Reviewing a minibinder against a bacterial acyl-CoA thioesterase

The starting design is a 68-residue minibinder that lays its first strands and its helix against an exposed stretch of β-sheet on the target, a bacterial acyl-CoA thioesterase. All structures and outcomes here are computed predictions, with nothing measured in the laboratory.

Target sequence: MHSPIYRRSYRQLVPITVRWGDMDAYGHVNNAMYSRYFETARMKFFESVNIFKYKEGERQAPAIVSATINFRQQVQYPAELEAGIRCVKVGTKSFTVEHHLFRAGTDEVVADGTTVIAWVDYAVGKAVPLPEPLKEVLGSCSR

Starting binder sequence: SREVYSFTLRGVTITAERNDDGDGPEYRFTLRYNDEDYVLTVPADADEDDIVSRVVEAAFSVYNRHNR

This is the structural model for those sequences.
Amino acid sequence: MHSPIYRRSYRQLVPITVRWGDMDAYGHVNNAMYSRYFETARMKFFESVNIFKYKEGERQAPAIVSATINFRQQVQYPAELEAGIRCVKVGTKSFTVEHHLFRAGTDEVVADGTTVIAWVDYAVGKAVPLPEPLKEVLGSCSR
Amino acid sequence: SREVYSFTLRGVTITAERNDDGDGPEYRFTLRYNDEDYVLTVPADADEDDIVSRVVEAAFSVYNRHNR
Repeated sequence: MHSPIYRRSYRQLVPITVRWGDMDAYGHVNNAMYSRYFETARMKFFESVNIFKYKEGERQAPAIVSATINFRQQVQYPAELEAGIRCVKVGTKSFTVEHHLFRAGTDEVVADGTTVIAWVDYAVGKAVPLPEPLKEVLGSCSR
Repeated sequence: SREVYSFTLRGVTITAERNDDGDGPEYRFTLRYNDEDYVLTVPADADEDDIVSRVVEAAFSVYNRHNR
């Protein structure tokens, strides 16, 4: 365990059930699958902060502009995991979430990383400031 | 870790890499649309709002080039 992060430091843990088909020919979960596990957790985070309430009639939406994943342990089917995600930085036009993937019910981290999410106005093709009510919610969730 | 993540903005696939070689750390964003690549390199220590703005603008520029 390389991280001092505990599963209980996350307000929400999203269960992830590893599928046999998630494994590669070497008998462990393909590294590409971890991004999908974190995507599942990210969508639950978006729901929890009601991010789509702040759209301007489908003009504005969150978009990922960068992401990293650190692979800590190999995982094999069958396995039950839990993904935690939380906002750790709120900028003017973006926010950053941190995520950890634990073996279910334990503090054993199999993968972790960060994702930078921009607020984008698709009508003008630019990153624009986060709506102030969203910034407030994101700030309260980073505690 | 330097694992690369692909994600899509307006049909443009964005891949980000961090390179610590050379004159300092930098991000290299590869924006792919219709089998063409466009590369944006920014200093990793640049302001995050500036990086975000440049990446988003580049993605829309790539999209608009092929749809206008």

Near the binder's N-terminus, E3 rests on target F71, Y5 on target S35, A67 and I69, and F7 on target I64 and S66. Binder L9 and R10 meet target Y122. On the binder's helix, E48 forms a salt bridge with target K89, while D49 and S53 hydrogen-bond to the target loop around T92 and K93. Binder V52, V55, V56 and F60 form a nonpolar face over target V65, A118, V120 and their neighbours. Every edit below is to the binder.

Step 1 combines F7->W in the second strand with S53->Y in the helix, and predicted affinity is lower. The model cannot place this variant with confidence. F7 had packed against target I64 and S66, and S53 had hydrogen-bonded to target K93. Both replacements are bulkier, so crowding is plausible, but either could be responsible.

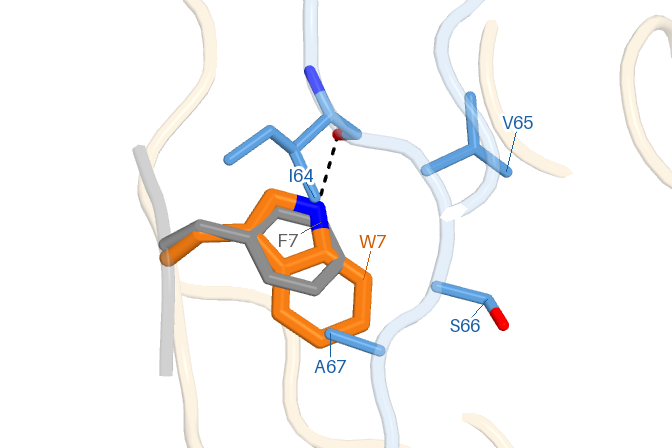
F7->W beside target I64, V65, S66 and A67, with the old side chain in gray, the new one in orange and target residues in blue. Only one of the repeated predictions is pictured each time, with dashes for its possible hydrogen bonds; the discussion ignores those that don't recur across predictions.

Step 2 makes D49->W alone and gives a large predicted loss, again without a reliable pose. The aspartate had hydrogen-bonded to target T92 and to the backbone of T92 and K93. A small carboxylate suits a loop offering backbone NH groups, and a bulky indole probably neither fits there nor replaces those bonds.

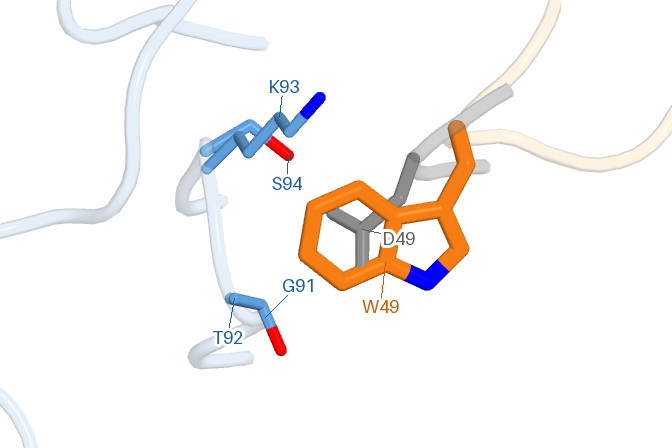
D49->W beside target G91, T92, K93 and S94.

With E48->D in step 3, the modelled interface improves. The shorter side chain keeps the salt bridge to target K89, though it no longer packs against that lysine. Next door, binder D49 gains contact with target G91 and hydrogen bonds to the side chain and backbone of S94. The shorter acid may let this end of the helix settle closer to the loop. D48 is carried forward.

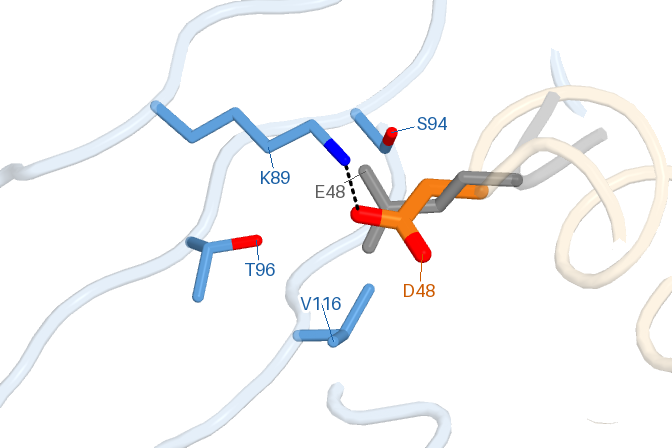
E48->D among target K89, S94, T96 and V116.

Step 4 pairs F29->Y in the fourth strand with F60->L in the helix, for a predicted loss. Binder residue 29 only grazes target V65 and S66 in either form. L60 still meets target Y122 and G125 but misses V120, which the phenylalanine reached. That makes the leucine the likelier cause, although this step cannot separate the edits.

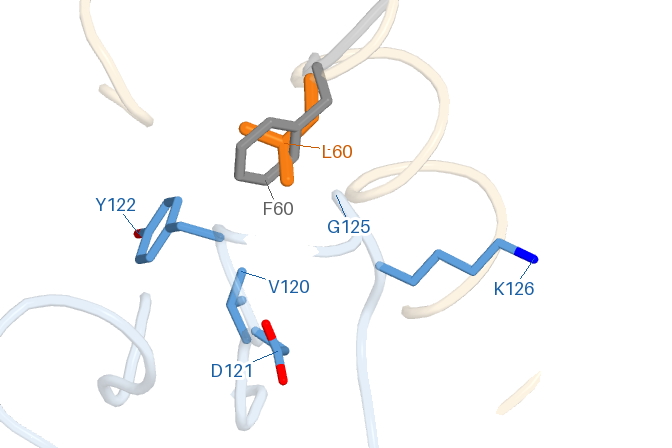
F60->L near target V120, Y122, G125 and K126.

Step 5 brings V4->Y and Y5->E, and predicted affinity is higher. In the first strand, V4 had no lasting target contact, whereas Y4 packs on target T68. In the following loop, E5 keeps the tyrosine's contacts with target S35 and I69, and now both packs on A67 and forms a backbone hydrogen bond with it. Binder A16 also reaches target S66. The pair appears to help the binder pair with the edge of the target's sheet, and both edits join the running best.

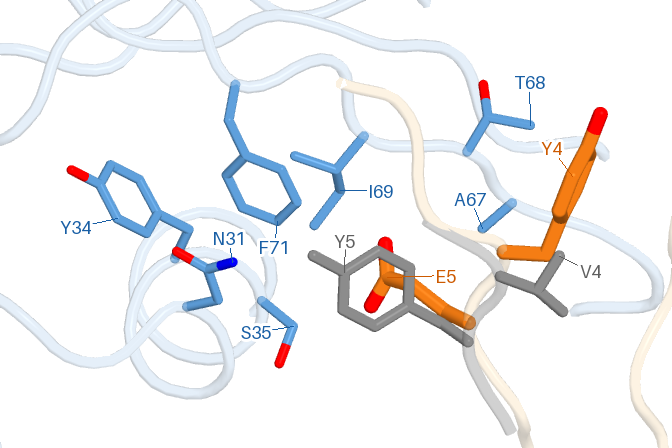
V4->Y and Y5->E along target S35, A67, T68, I69 and F71.

In step 6, F7->M comes with E57->K in the helix, and the modelled interface deteriorates. M7 keeps target I64 but trades A67 for V65, while binder R2 loses its packing on target T68 and binder A16 leaves S66. Residue 57 is peripheral, brushing target G125 and K126 as glutamate and only G125 as lysine. A flexible methionine may support the strands less well than a ring, or the new positive charge may be unwelcome near K126.

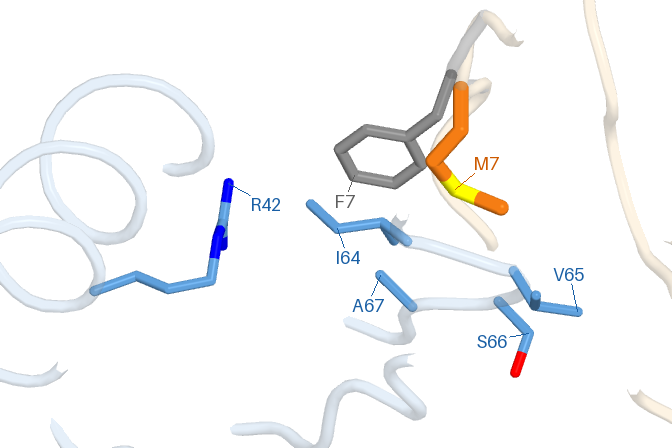
F7->M near target R42, I64, V65, S66 and A67.

S1->V, Y4->F and F7->E together produce a large predicted loss in step 7. Binder residues 1 and 3 lose their backbone hydrogen bonds to target F71 and I69, and binder R2 loses its bond to target N70. F4 only skims target T68, and E7 keeps I64 without A67. New contacts from R2 to target F71 and E3 to target T68 suggest that the first strand has slipped along its partner, though no single edit can be blamed.

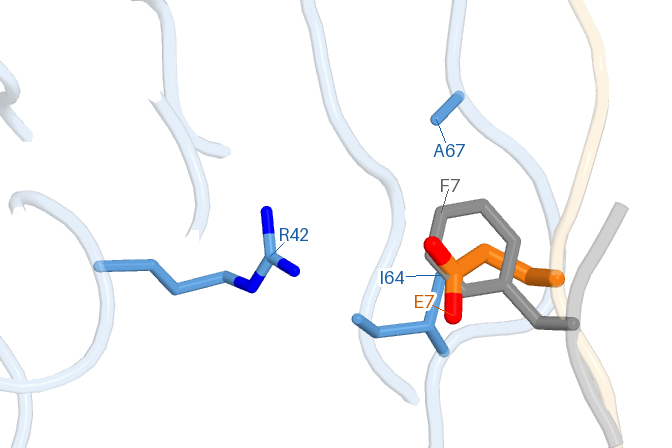
F7->E near target R42, I64 and A67.

Step 8 tries V56->D by itself, and predicted affinity is far lower. No dependable pose emerges. The valine had sat against target V120, K126 and A127. Despite the lysine, this patch seems to need nonpolar packing, and a carboxylate would pay heavily for shedding its water there.

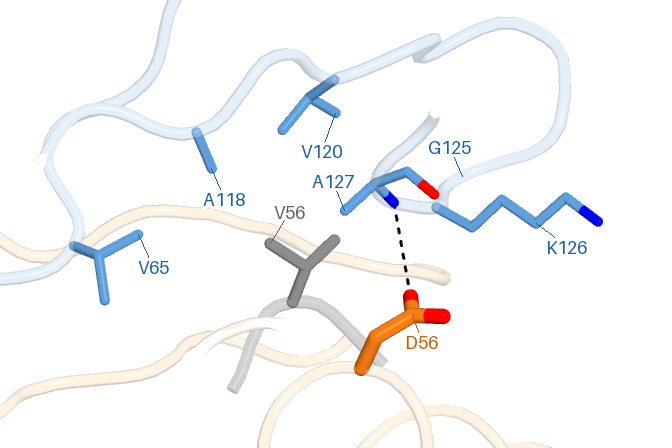
V56->D among target V65, A118, V120, K126 and A127.

Step 9 reverses an earlier edit with D48->E, leaving predicted affinity about the same. The salt bridge to target K89 persists, packing on K89 returns, and binder E57 settles against target K126. Binder D49 gives up its contacts with target G91 and S94. Those contacts thus track the length of residue 48, yet the advantage seen in step 3 does not recur in this background. The running best keeps D48.

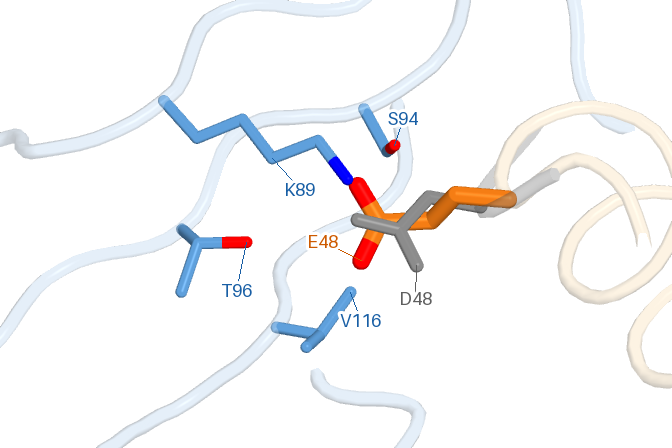
D48->E among target K89, S94, T96 and V116.

Step 10 couples S1->G with F7->M, and the modelled interface deteriorates sharply. M7 touches target I64 and A67 just as the phenylalanine did. G1, however, loses the backbone hydrogen bond to target F71, and binder A16 leaves target S66. Glycine's flexibility may fray the end of the strand, but methionine was also present in the loss at step 6, so the cause remains open.

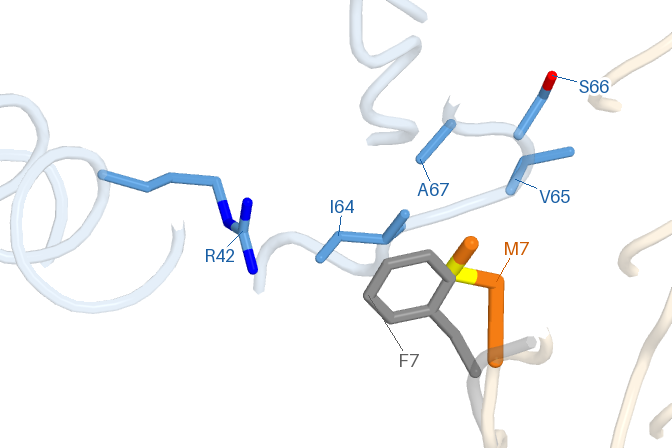
F7->M beside target I64, V65, S66 and A67.

Step 11 tests F60->L alone and yields a predicted loss. As in step 4, leucine holds target Y122 and G125 but falls short of V120. Elsewhere, binder R2 gains packing on target N70 and binder A16 loses S66. With the edit isolated, it is reasonable to infer that the larger ring covers this patch better.

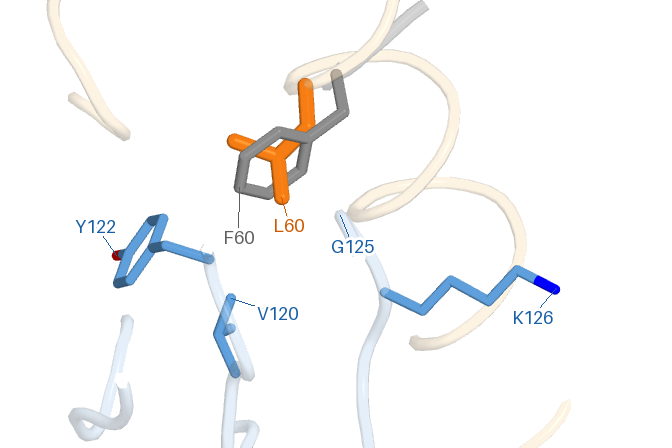
F60->L beside target V120, Y122, G125 and K126.

Step 12 introduces F7->A, V52->K and E57->I, with a large predicted loss. The variant has no trustworthy pose, so only the old contacts offer clues. Alanine removes the ring that lay on target I64 and A67, and lysine puts a long, charged chain where V52 fitted against target V65, S94 and A118. Either seems more disruptive than the edit at the peripheral position 57.

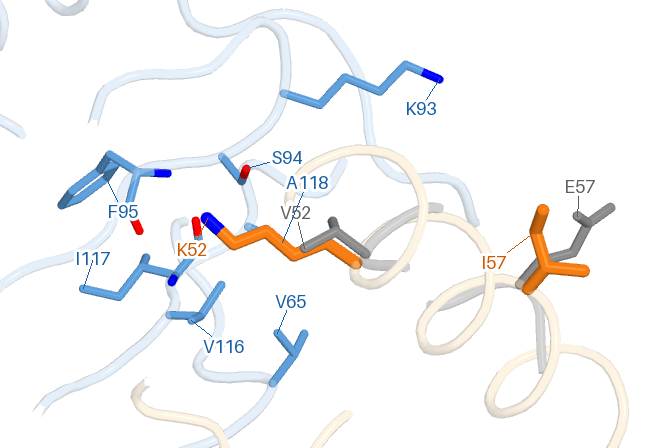
V52->K and E57->I near target V65, K93, S94, V116 and A118, with the variant laid onto the earlier design's pose.

For S1->L, A16->F and D49->W in step 13, predicted affinity is much lower. The binder's placement is again uncertain. S1 had paired with target F71, A16 in the third strand had touched target S66, and D49 had bonded to target T92, K93 and S94. Since D49->W alone did comparable harm in step 2, little can be learned about the other edits.

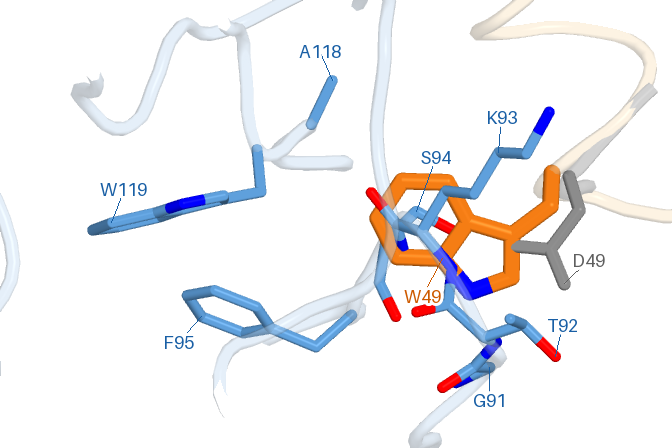
D49->W near target G91, T92, K93 and S94, with the variant laid onto the earlier design's pose.

Step 14 makes R2->E and T41->D, and the modelled interface is essentially unchanged. E2 stays on target T68 and packs against N70 in place of arginine's hydrogen bond, while binder A16 loses target S66. Residue 41, in the fifth strand, has no persistent target contact either way. Position 2 appears to tolerate either charge, but neither edit is kept.

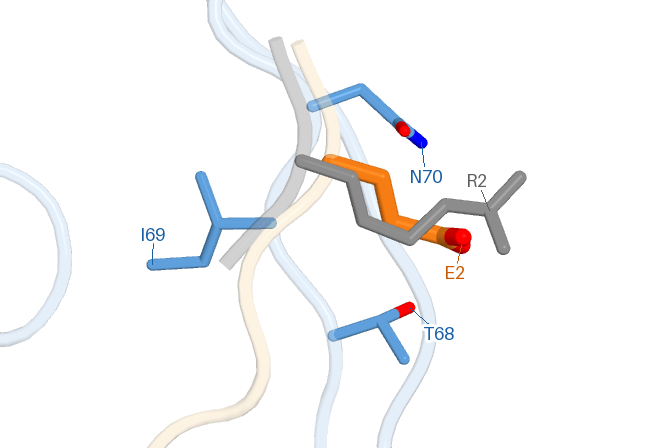
R2->E beside target T68, I69 and N70.

Step 15 groups E5->D, A16->Y and F60->H, resulting in a large predicted loss. D5 keeps the backbone bond to target A67 and hydrogen-bonds to S35, but no longer packs on S35, A67 or I69. H60 retains only target G125, losing V120 and Y122. Y16 adds a hydrogen bond to the target's backbone at A67, and binder R10 adds one at Y122. The new polar contacts apparently fail to make up for the lost packing, though each edit's share is unknown.

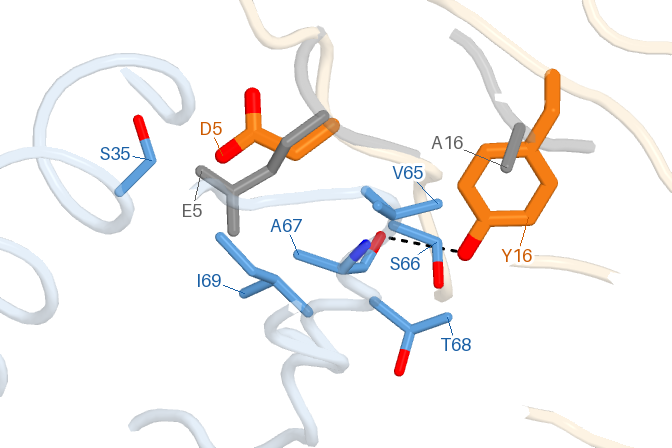
E5->D and A16->Y near target S35, S66, A67, T68 and I69.

Step 16 combines E3->M with I51->L and V52->A in the helix, for a predicted gain. M3 keeps the backbone bond to target I69 and the contact with F71, and adds packing on I69, as suits a nonpolar chain. L51 just reaches target S66, while A52 only lightly touches the target residues V65, S94 and A118 that valine packed against. Binder F7 shifts from target A67 to V65 and S66, binder D48 packs on target K89, and binder A16 leaves S66. Better coverage by methionine or a reseated helix could explain the gain, and all three edits are kept.

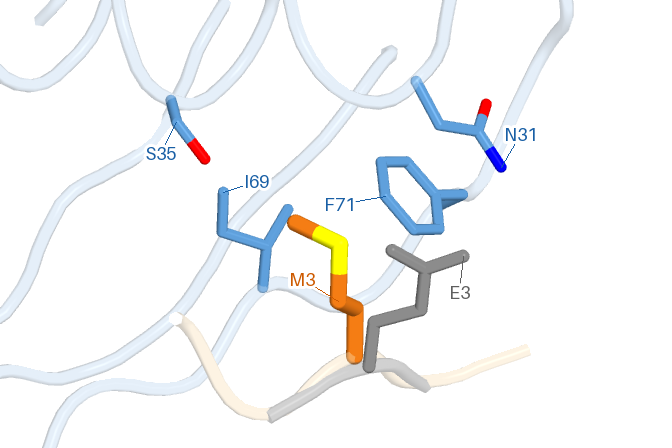
E3->M near target N31, S35, I69 and F71.

That variant is the best design overall, with a confidently modelled interface and predicted affinity far above the start. It carries E3->M, V4->Y, Y5->E, E48->D, I51->L and V52->A.

Final binder sequence: SRMYESFTLRGVTITAERNDDGDGPEYRFTLRYNDEDYVLTVPADADDDDLASRVVEAAFSVYNRHNR

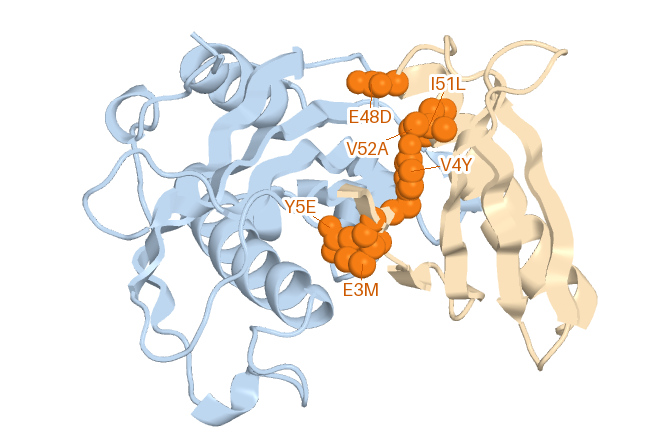
The whole final complex, with the target in pale blue, the binder in pale orange and side chains that differ from the start as orange spheres.

For this target, the predictions favor a binder strand whose residues 1, 3 and 5 pair by backbone with target F71, I69 and A67. Methionine at 3, tyrosine at 4 and glutamate at 5 suit this edge, although each arrived with other edits. Serine at 1 and phenylalanine at 7 are the cautious choices, since every variant replacing them fared worse, albeit never with a lone edit.

On the binder's helix, the predictions favor aspartate at 49 for the target's G91–S94 loop, and an acid at 48 for target K89, with aspartate preferred in one background and tied in another. They also favor nonpolar valine at 56 and phenylalanine at 60 over the patch around target V120. The clearest things to avoid are tryptophan at 49, a negative charge at 56 and a smaller side chain at 60. On weaker evidence, positions 52 and 53 should stay small, while 2 and 41 offer room to vary charge.